# Side-chain chemistry at a helical site on a polyketide cyclase

How can a small protein grip a surface that mixes charged side chains with small nonpolar patches? The site considered here, on a TcmI family type II polyketide cyclase from Actinomycetes, presents arginines and glutamates among alanine, proline and tyrosine, mostly on helices. A partner must cover the nonpolar parts without stranding polar groups away from water.

Target sequence: MHRTLIVAKMAPSETEAVAKIFADSDASDLPHLIGVRRRTLFRFHELYFHLVEADQDITPDLYKARSHPLYAEINTRLAEHIRPYDPAWREPKDAMAQPFYTWENDHA

Starting 66-residue minibinder: QFYSKISKEIRAQMEASAQKLKKKKNKGELTERQINAALEYFESIGREFGDDGEDYKDYLKKTLSQ

All complexes here are computer models, and every binding outcome is predicted from them rather than measured. Each variant is compared with the baseline, the best design so far. Residues named below belong to the binder up to position 52 and to the target at higher numbers.

## 1. Positions 14 and 34

Introducing leucine in place of Met14 and alanine in place of Gln34 is predicted to lower binding sharply. In the starting design, Met14 rests against the target's Ser67, while Gln34 hydrogen-bonds to the Thr76 backbone and touches Glu80. Alanine cannot make that side-chain bond, but the variant has no reliable docked arrangement, and either replacement could be responsible.

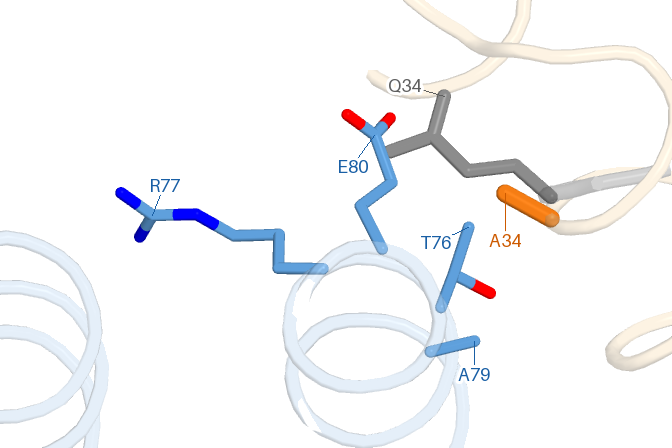
Alanine in place of Gln34 near Thr76 and Glu80, with the old side chain gray, the new one orange and target residues blue. Throughout, dashed lines are the polar contacts of just the one model drawn; the description keeps to bonds found in a majority of the models.

## 2. Position 41

With leucine in place of Tyr41, the binder is expected to bind more strongly. Tyrosine, on the second helix, lies against the target's Arg66, Tyr71 and Ala72 and hydrogen-bonds to the Arg66 backbone. Leucine keeps those neighbors without the bond, suggesting that a smaller side chain fits more comfortably. This variant becomes the baseline.

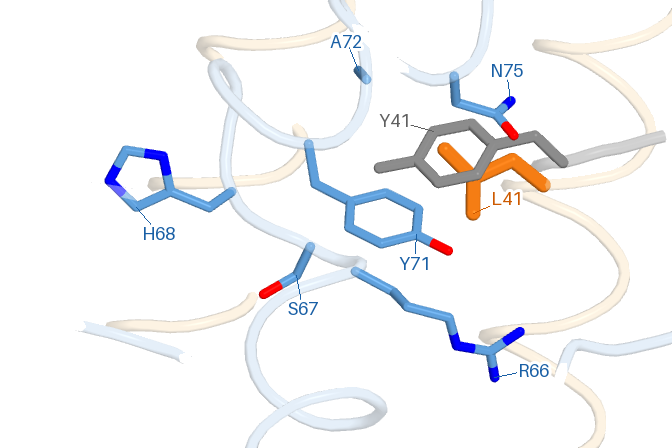
Leucine in place of Tyr41, with Arg66, Tyr71 and Ala72.

## 3. Position 33

In this binder, tyrosine in place of Arg33 greatly reduces predicted binding. Arginine lies along the target's Ala79, Glu80 and Arg83, despite sharing the last one's charge. The variant cannot be placed with confidence; perhaps a rigid ring cannot follow the surface as a flexible chain does.

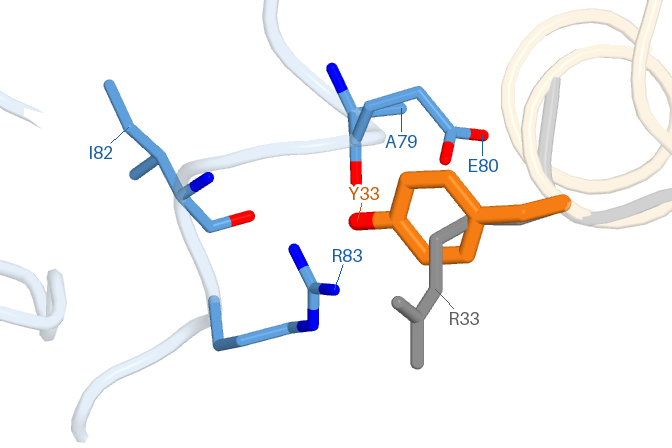
Tyrosine in place of Arg33, overlaid on the baseline pose near Ala79, Glu80 and Arg83.

## 4. Positions 44 and 45

Introducing glutamate in place of Ser44 and tryptophan in place of Ile45 should, by the model, lower binding steeply. Glutamate turns serine's hydrogen bond with the target's Arg66 into a salt bridge and reaches Trp89, while tryptophan extends isoleucine's Arg66 contact to Ser67. Elsewhere, however, Met14 leaves Ser67 and Gln34 loses its bond to Thr76. The added bulk may shift the whole binder, outweighing local gains.

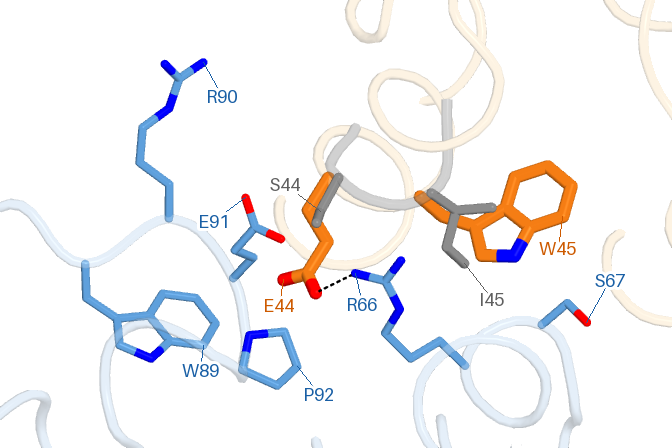
Glutamate in place of Ser44 and tryptophan in place of Ile45, with Arg66, Ser67 and Trp89.

## 5. Positions 10 and 48

Given valine in place of Ile10 and arginine in place of Glu48, the binder is predicted to bind far less strongly. Ile10 only grazes the target's Ser67, whereas Glu48 contacts Tyr63 and forms a salt bridge with Arg66. No dependable complex emerges. Repulsion between arginines is plausible, though valine's part is not separated.

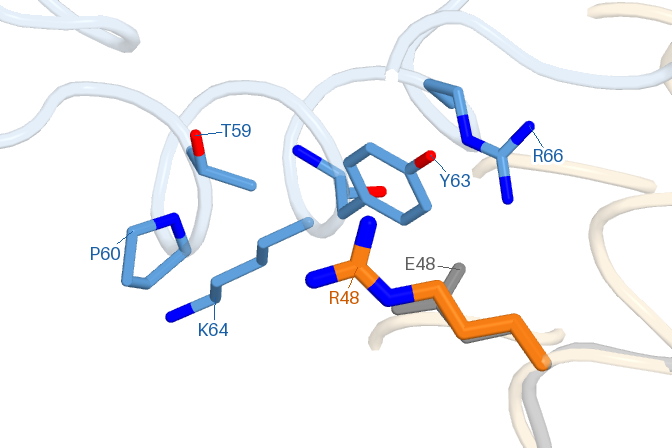
Arginine in place of Glu48, overlaid on the baseline pose near Tyr63 and Arg66.

## 6. Positions 44 and 47

Here, phenylalanine in place of Ser44 with lysine in place of Arg47 greatly reduces modeled binding, leaving the docking uncertain. Lysine preserves the positive charge near the target's Arg90. Phenylalanine is the more drastic change, substituting a large ring for the hydroxyl that bonds to Arg66, so it is the likelier, though unproven, cause.

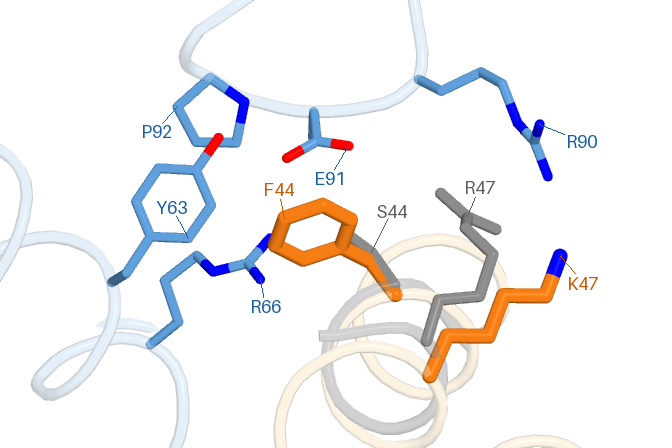
Phenylalanine in place of Ser44 and lysine in place of Arg47, overlaid on the baseline pose near Arg66 and Arg90.

## 7. Position 20

Introducing methionine in place of Lys20 is predicted to raise binding. Lysine, on the first helix, touches the target's Pro69; methionine settles against Ala72 and Glu73 instead. A similarly long but uncharged chain probably covers this surface at a lower cost in shed water. The replacement joins Leu41 in the baseline.

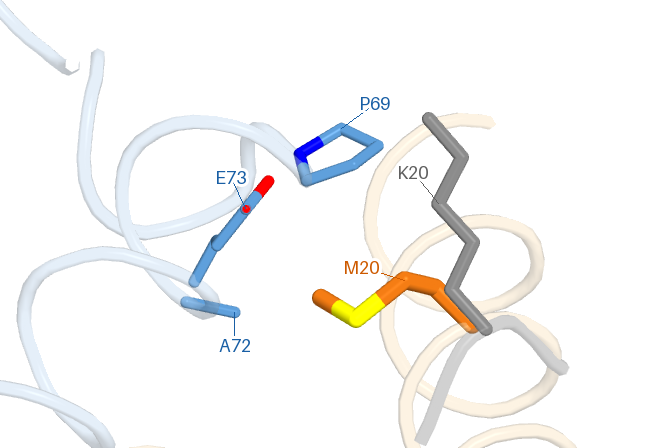
Methionine in place of Lys20, with Pro69, Ala72 and Glu73.

## 8. Positions 33 and 37

If the binder carries leucine in place of Arg33 and tyrosine in place of Ala37, its expected binding is much weaker. In the current baseline, Arg33 hydrogen-bonds to the target's Ala79 backbone, which leucine's side chain cannot do. Ala37 just brushes Asn75 and Ala79, where a ring may not fit. Without a trustworthy pose, both explanations remain open.

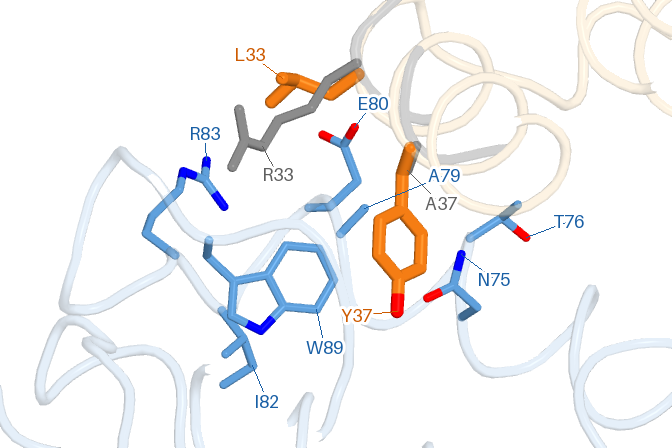
Leucine in place of Arg33 and tyrosine in place of Ala37, overlaid on the baseline pose near Asn75, Ala79 and Glu80.

## 9. Position 33

In the Met20 baseline, tyrosine in place of Arg33 again cuts predicted binding severely. No convincing arrangement succeeds arginine's contacts with the target's Ala79, Glu80 and Arg83. The repeated result suggests that its reach and positive charge beside Glu80 outweigh any repulsion from Arg83.

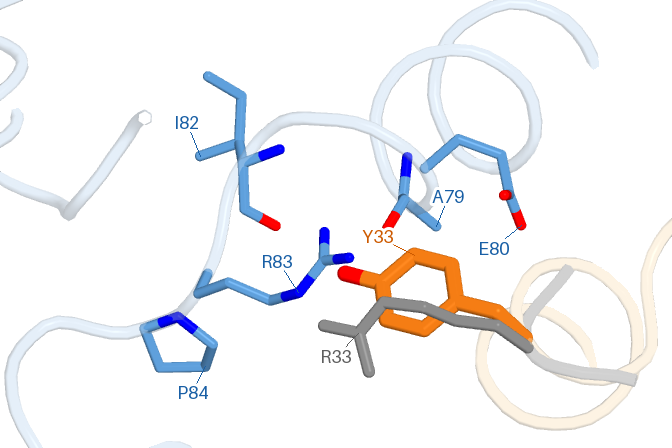
Tyrosine in place of Arg33, overlaid on the baseline pose beside Ala79, Glu80 and Arg83.

## 10. Positions 14 and 38

Introducing arginine in place of Met14 and leucine in place of Ala38 is computed to lower binding drastically, with no well-defined complex. Met14 sits against the target's Ser67, their backbones hydrogen-bonded, and Ala38 lightly touches Thr76. Either a poorly hydrated charge at 14 or crowding at 38 could explain the loss.

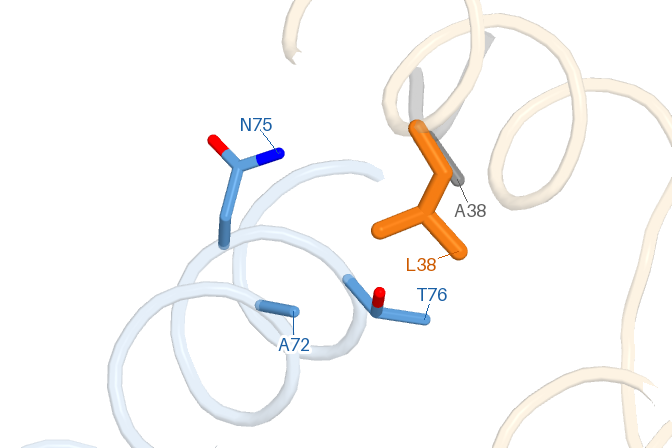
Leucine in place of Ala38, with Ala72, Asn75 and Thr76.

## 11. Positions 14 and 16

With glutamine in place of Met14 and histidine in place of Ala16, the binder is predicted to bind less strongly. Glutamine still meets the target's Ser67, but the backbone hydrogen bond disappears, and histidine only skims Pro69, where alanine was well seated. New contacts from Ile45 to Ser67 and Phe49 to Tyr63 apparently fail to compensate.

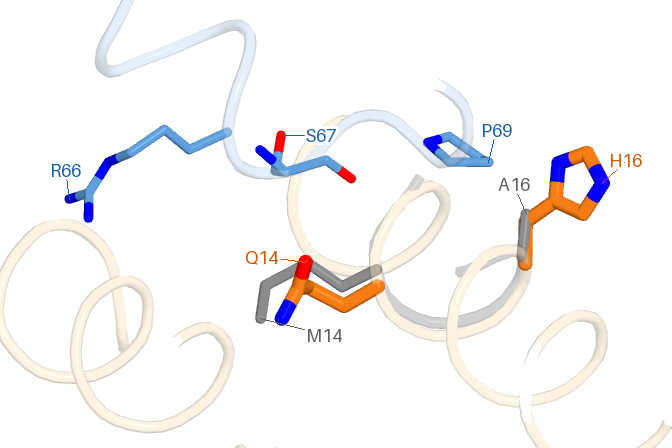
Glutamine in place of Met14 and histidine in place of Ala16, with Ser67 and Pro69.

## 12. Positions 31 and 44

In this binder, isoleucine in place of both Thr31 and Ser44 strongly reduces predicted binding, and the orientation becomes unreliable. Thr31, in a loop, hydrogen-bonds to the target's Glu80, as Ser44 does to Arg66. Isoleucine removes both hydroxyls, probably leaving charged groups facing hydrocarbon, though the separate costs are unknown.

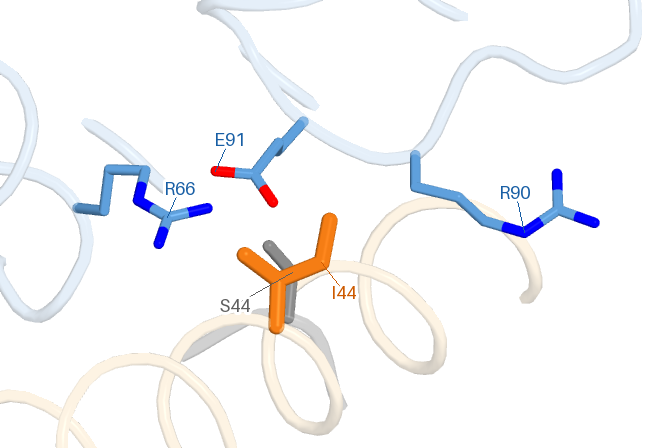
Isoleucine in place of Ser44, overlaid on the baseline pose near Arg66, Arg90 and Glu91.

## 13. Position 52

Introducing serine in place of Asp52 is expected to leave binding essentially intact. Neither residue makes lasting contact with the target from this loop, which probably explains the indifference. The baseline keeps aspartate.

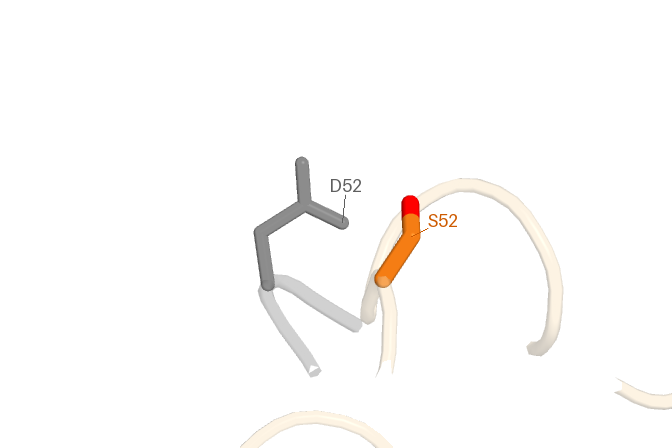
Serine in place of Asp52, with no target residue close enough to draw.

## 14. Positions 13 and 41

If edited to carry glutamate in place of Gln13 and tyrosine in place of Leu41, the binder is predicted to bind far less strongly. Glutamate retains glutamine's contacts with the target's Ser67 and His68. Tyrosine regains its bond to the Arg66 backbone, but Glu48 loses its salt bridge to Arg66 and Arg33 leaves Ala79. This agrees with variant 2, although the new charge at 13 may also contribute.

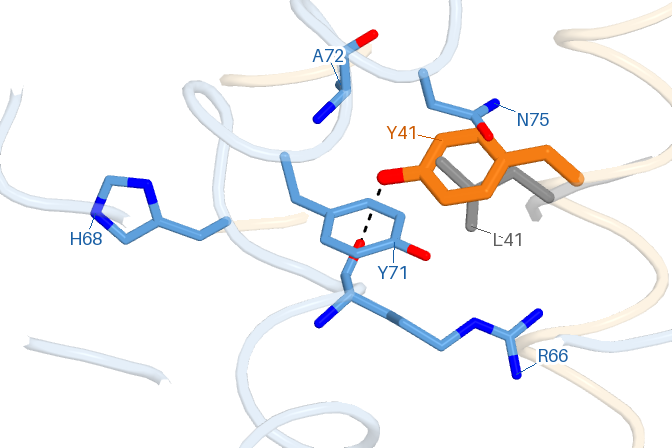
Tyrosine in place of Leu41, with Arg66, Tyr71, Ala72 and Asn75.

## 15. Positions 48 and 49

In this binder, glutamine in place of Glu48 with tyrosine in place of Phe49 boosts predicted binding. Glutamine trades the salt bridge for hydrogen bonds to the target's Arg66 and the Tyr63 backbone; an amide can donate as well as accept. Tyrosine grazes Tyr63 and Lys64, where phenylalanine had no steady contact, and the Ser44 backbone gains a bond to Arg66. Credit cannot be divided, and both replacements enter the baseline.

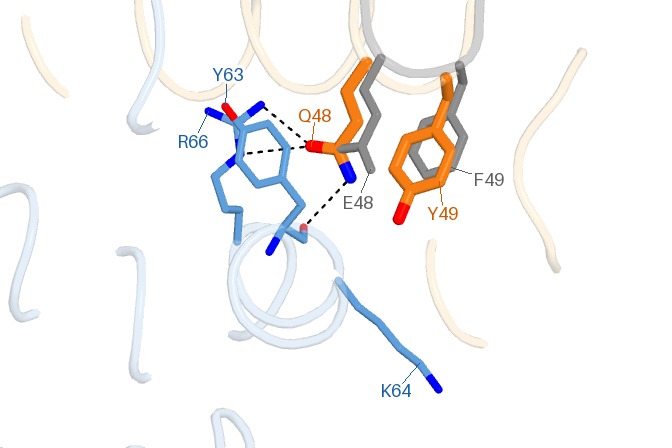
Glutamine in place of Glu48 and tyrosine in place of Phe49, with Tyr63, Lys64 and Arg66.

## 16. Positions 16 and 41

Introducing glutamate in place of Ala16 and asparagine in place of Leu41 leaves modeled binding about the same. Glutamate keeps the contact with the target's Pro69, while asparagine only brushes Arg66, Tyr71 and Asn75, which leucine pressed against. Unless glutamate masks a loss, avoiding bulk at 41 seems to matter more than tight nonpolar packing. Neither replacement is kept.

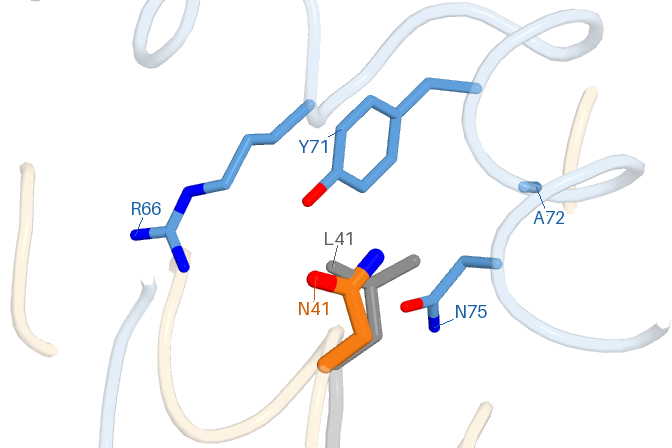
Asparagine in place of Leu41, with Arg66, Tyr71 and Asn75.

## 17. Position 48

With valine in place of Gln48, the binder is expected to bind about as strongly. Valine still touches the target's Tyr63 but forfeits glutamine's hydrogen bonds, and the Ser44 backbone bond to Arg66 also goes. New contacts, Ile10 with Lys64 and Arg47 with the Arg90 backbone, may compensate. Glutamine stays, but its bonds appear dispensable.

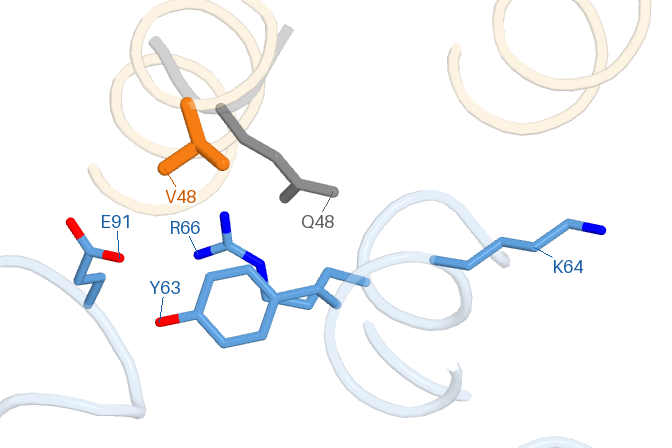
Valine in place of Gln48, with Tyr63, Lys64 and Arg66.

## What the predictions favor

The best design is variant 15, which carries Met20, Leu41, Gln48 and Tyr49. Its interface is confidently modeled, and its predicted binding is far stronger than that of the start.

Final sequence: QFYSKISKEIRAQMEASAQMLKKKKNKGELTERQINAALELFESIGRQYGDDGEDYKDYLKKTLSQ

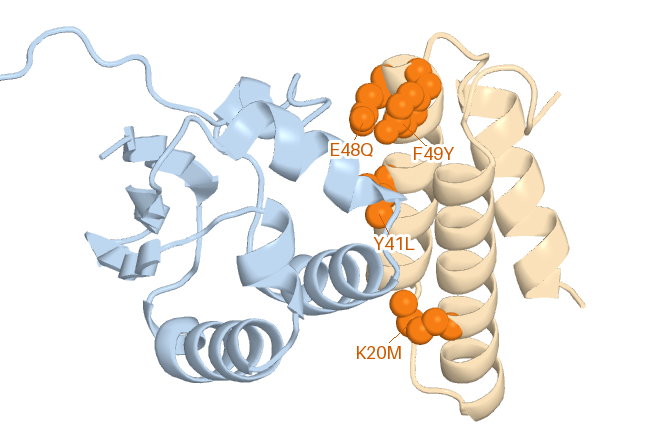
The final complex, with the target pale blue, the binder pale orange and side chains that differ from the start as orange spheres.

On the binder's first helix, the predictions favor uncharged methionine at 20, against the target's Ala72 and Glu73, with Gln13 and Met14 retained at Ser67. Around the target's Thr76 and Glu80, they favor the hydrogen-bonding Thr31 and Gln34 and the long, positive Arg33.

Near the target's Arg66, they favor a medium-sized residue at 41, small polar serine at 44, and neutral glutamine or valine at 48 alongside Tyr49. The binder's Glu43 and Arg47 supply salt bridges to the target's Arg90 and Glu91, respectively.

The clearest things to avoid are tyrosine at 33 and at 41. Larger side chains at 37, 38, 44 and 45, arginine at 48, and replacements of Met14 also look unfavorable, but these appear only in paired changes and warrant more caution in interpretation.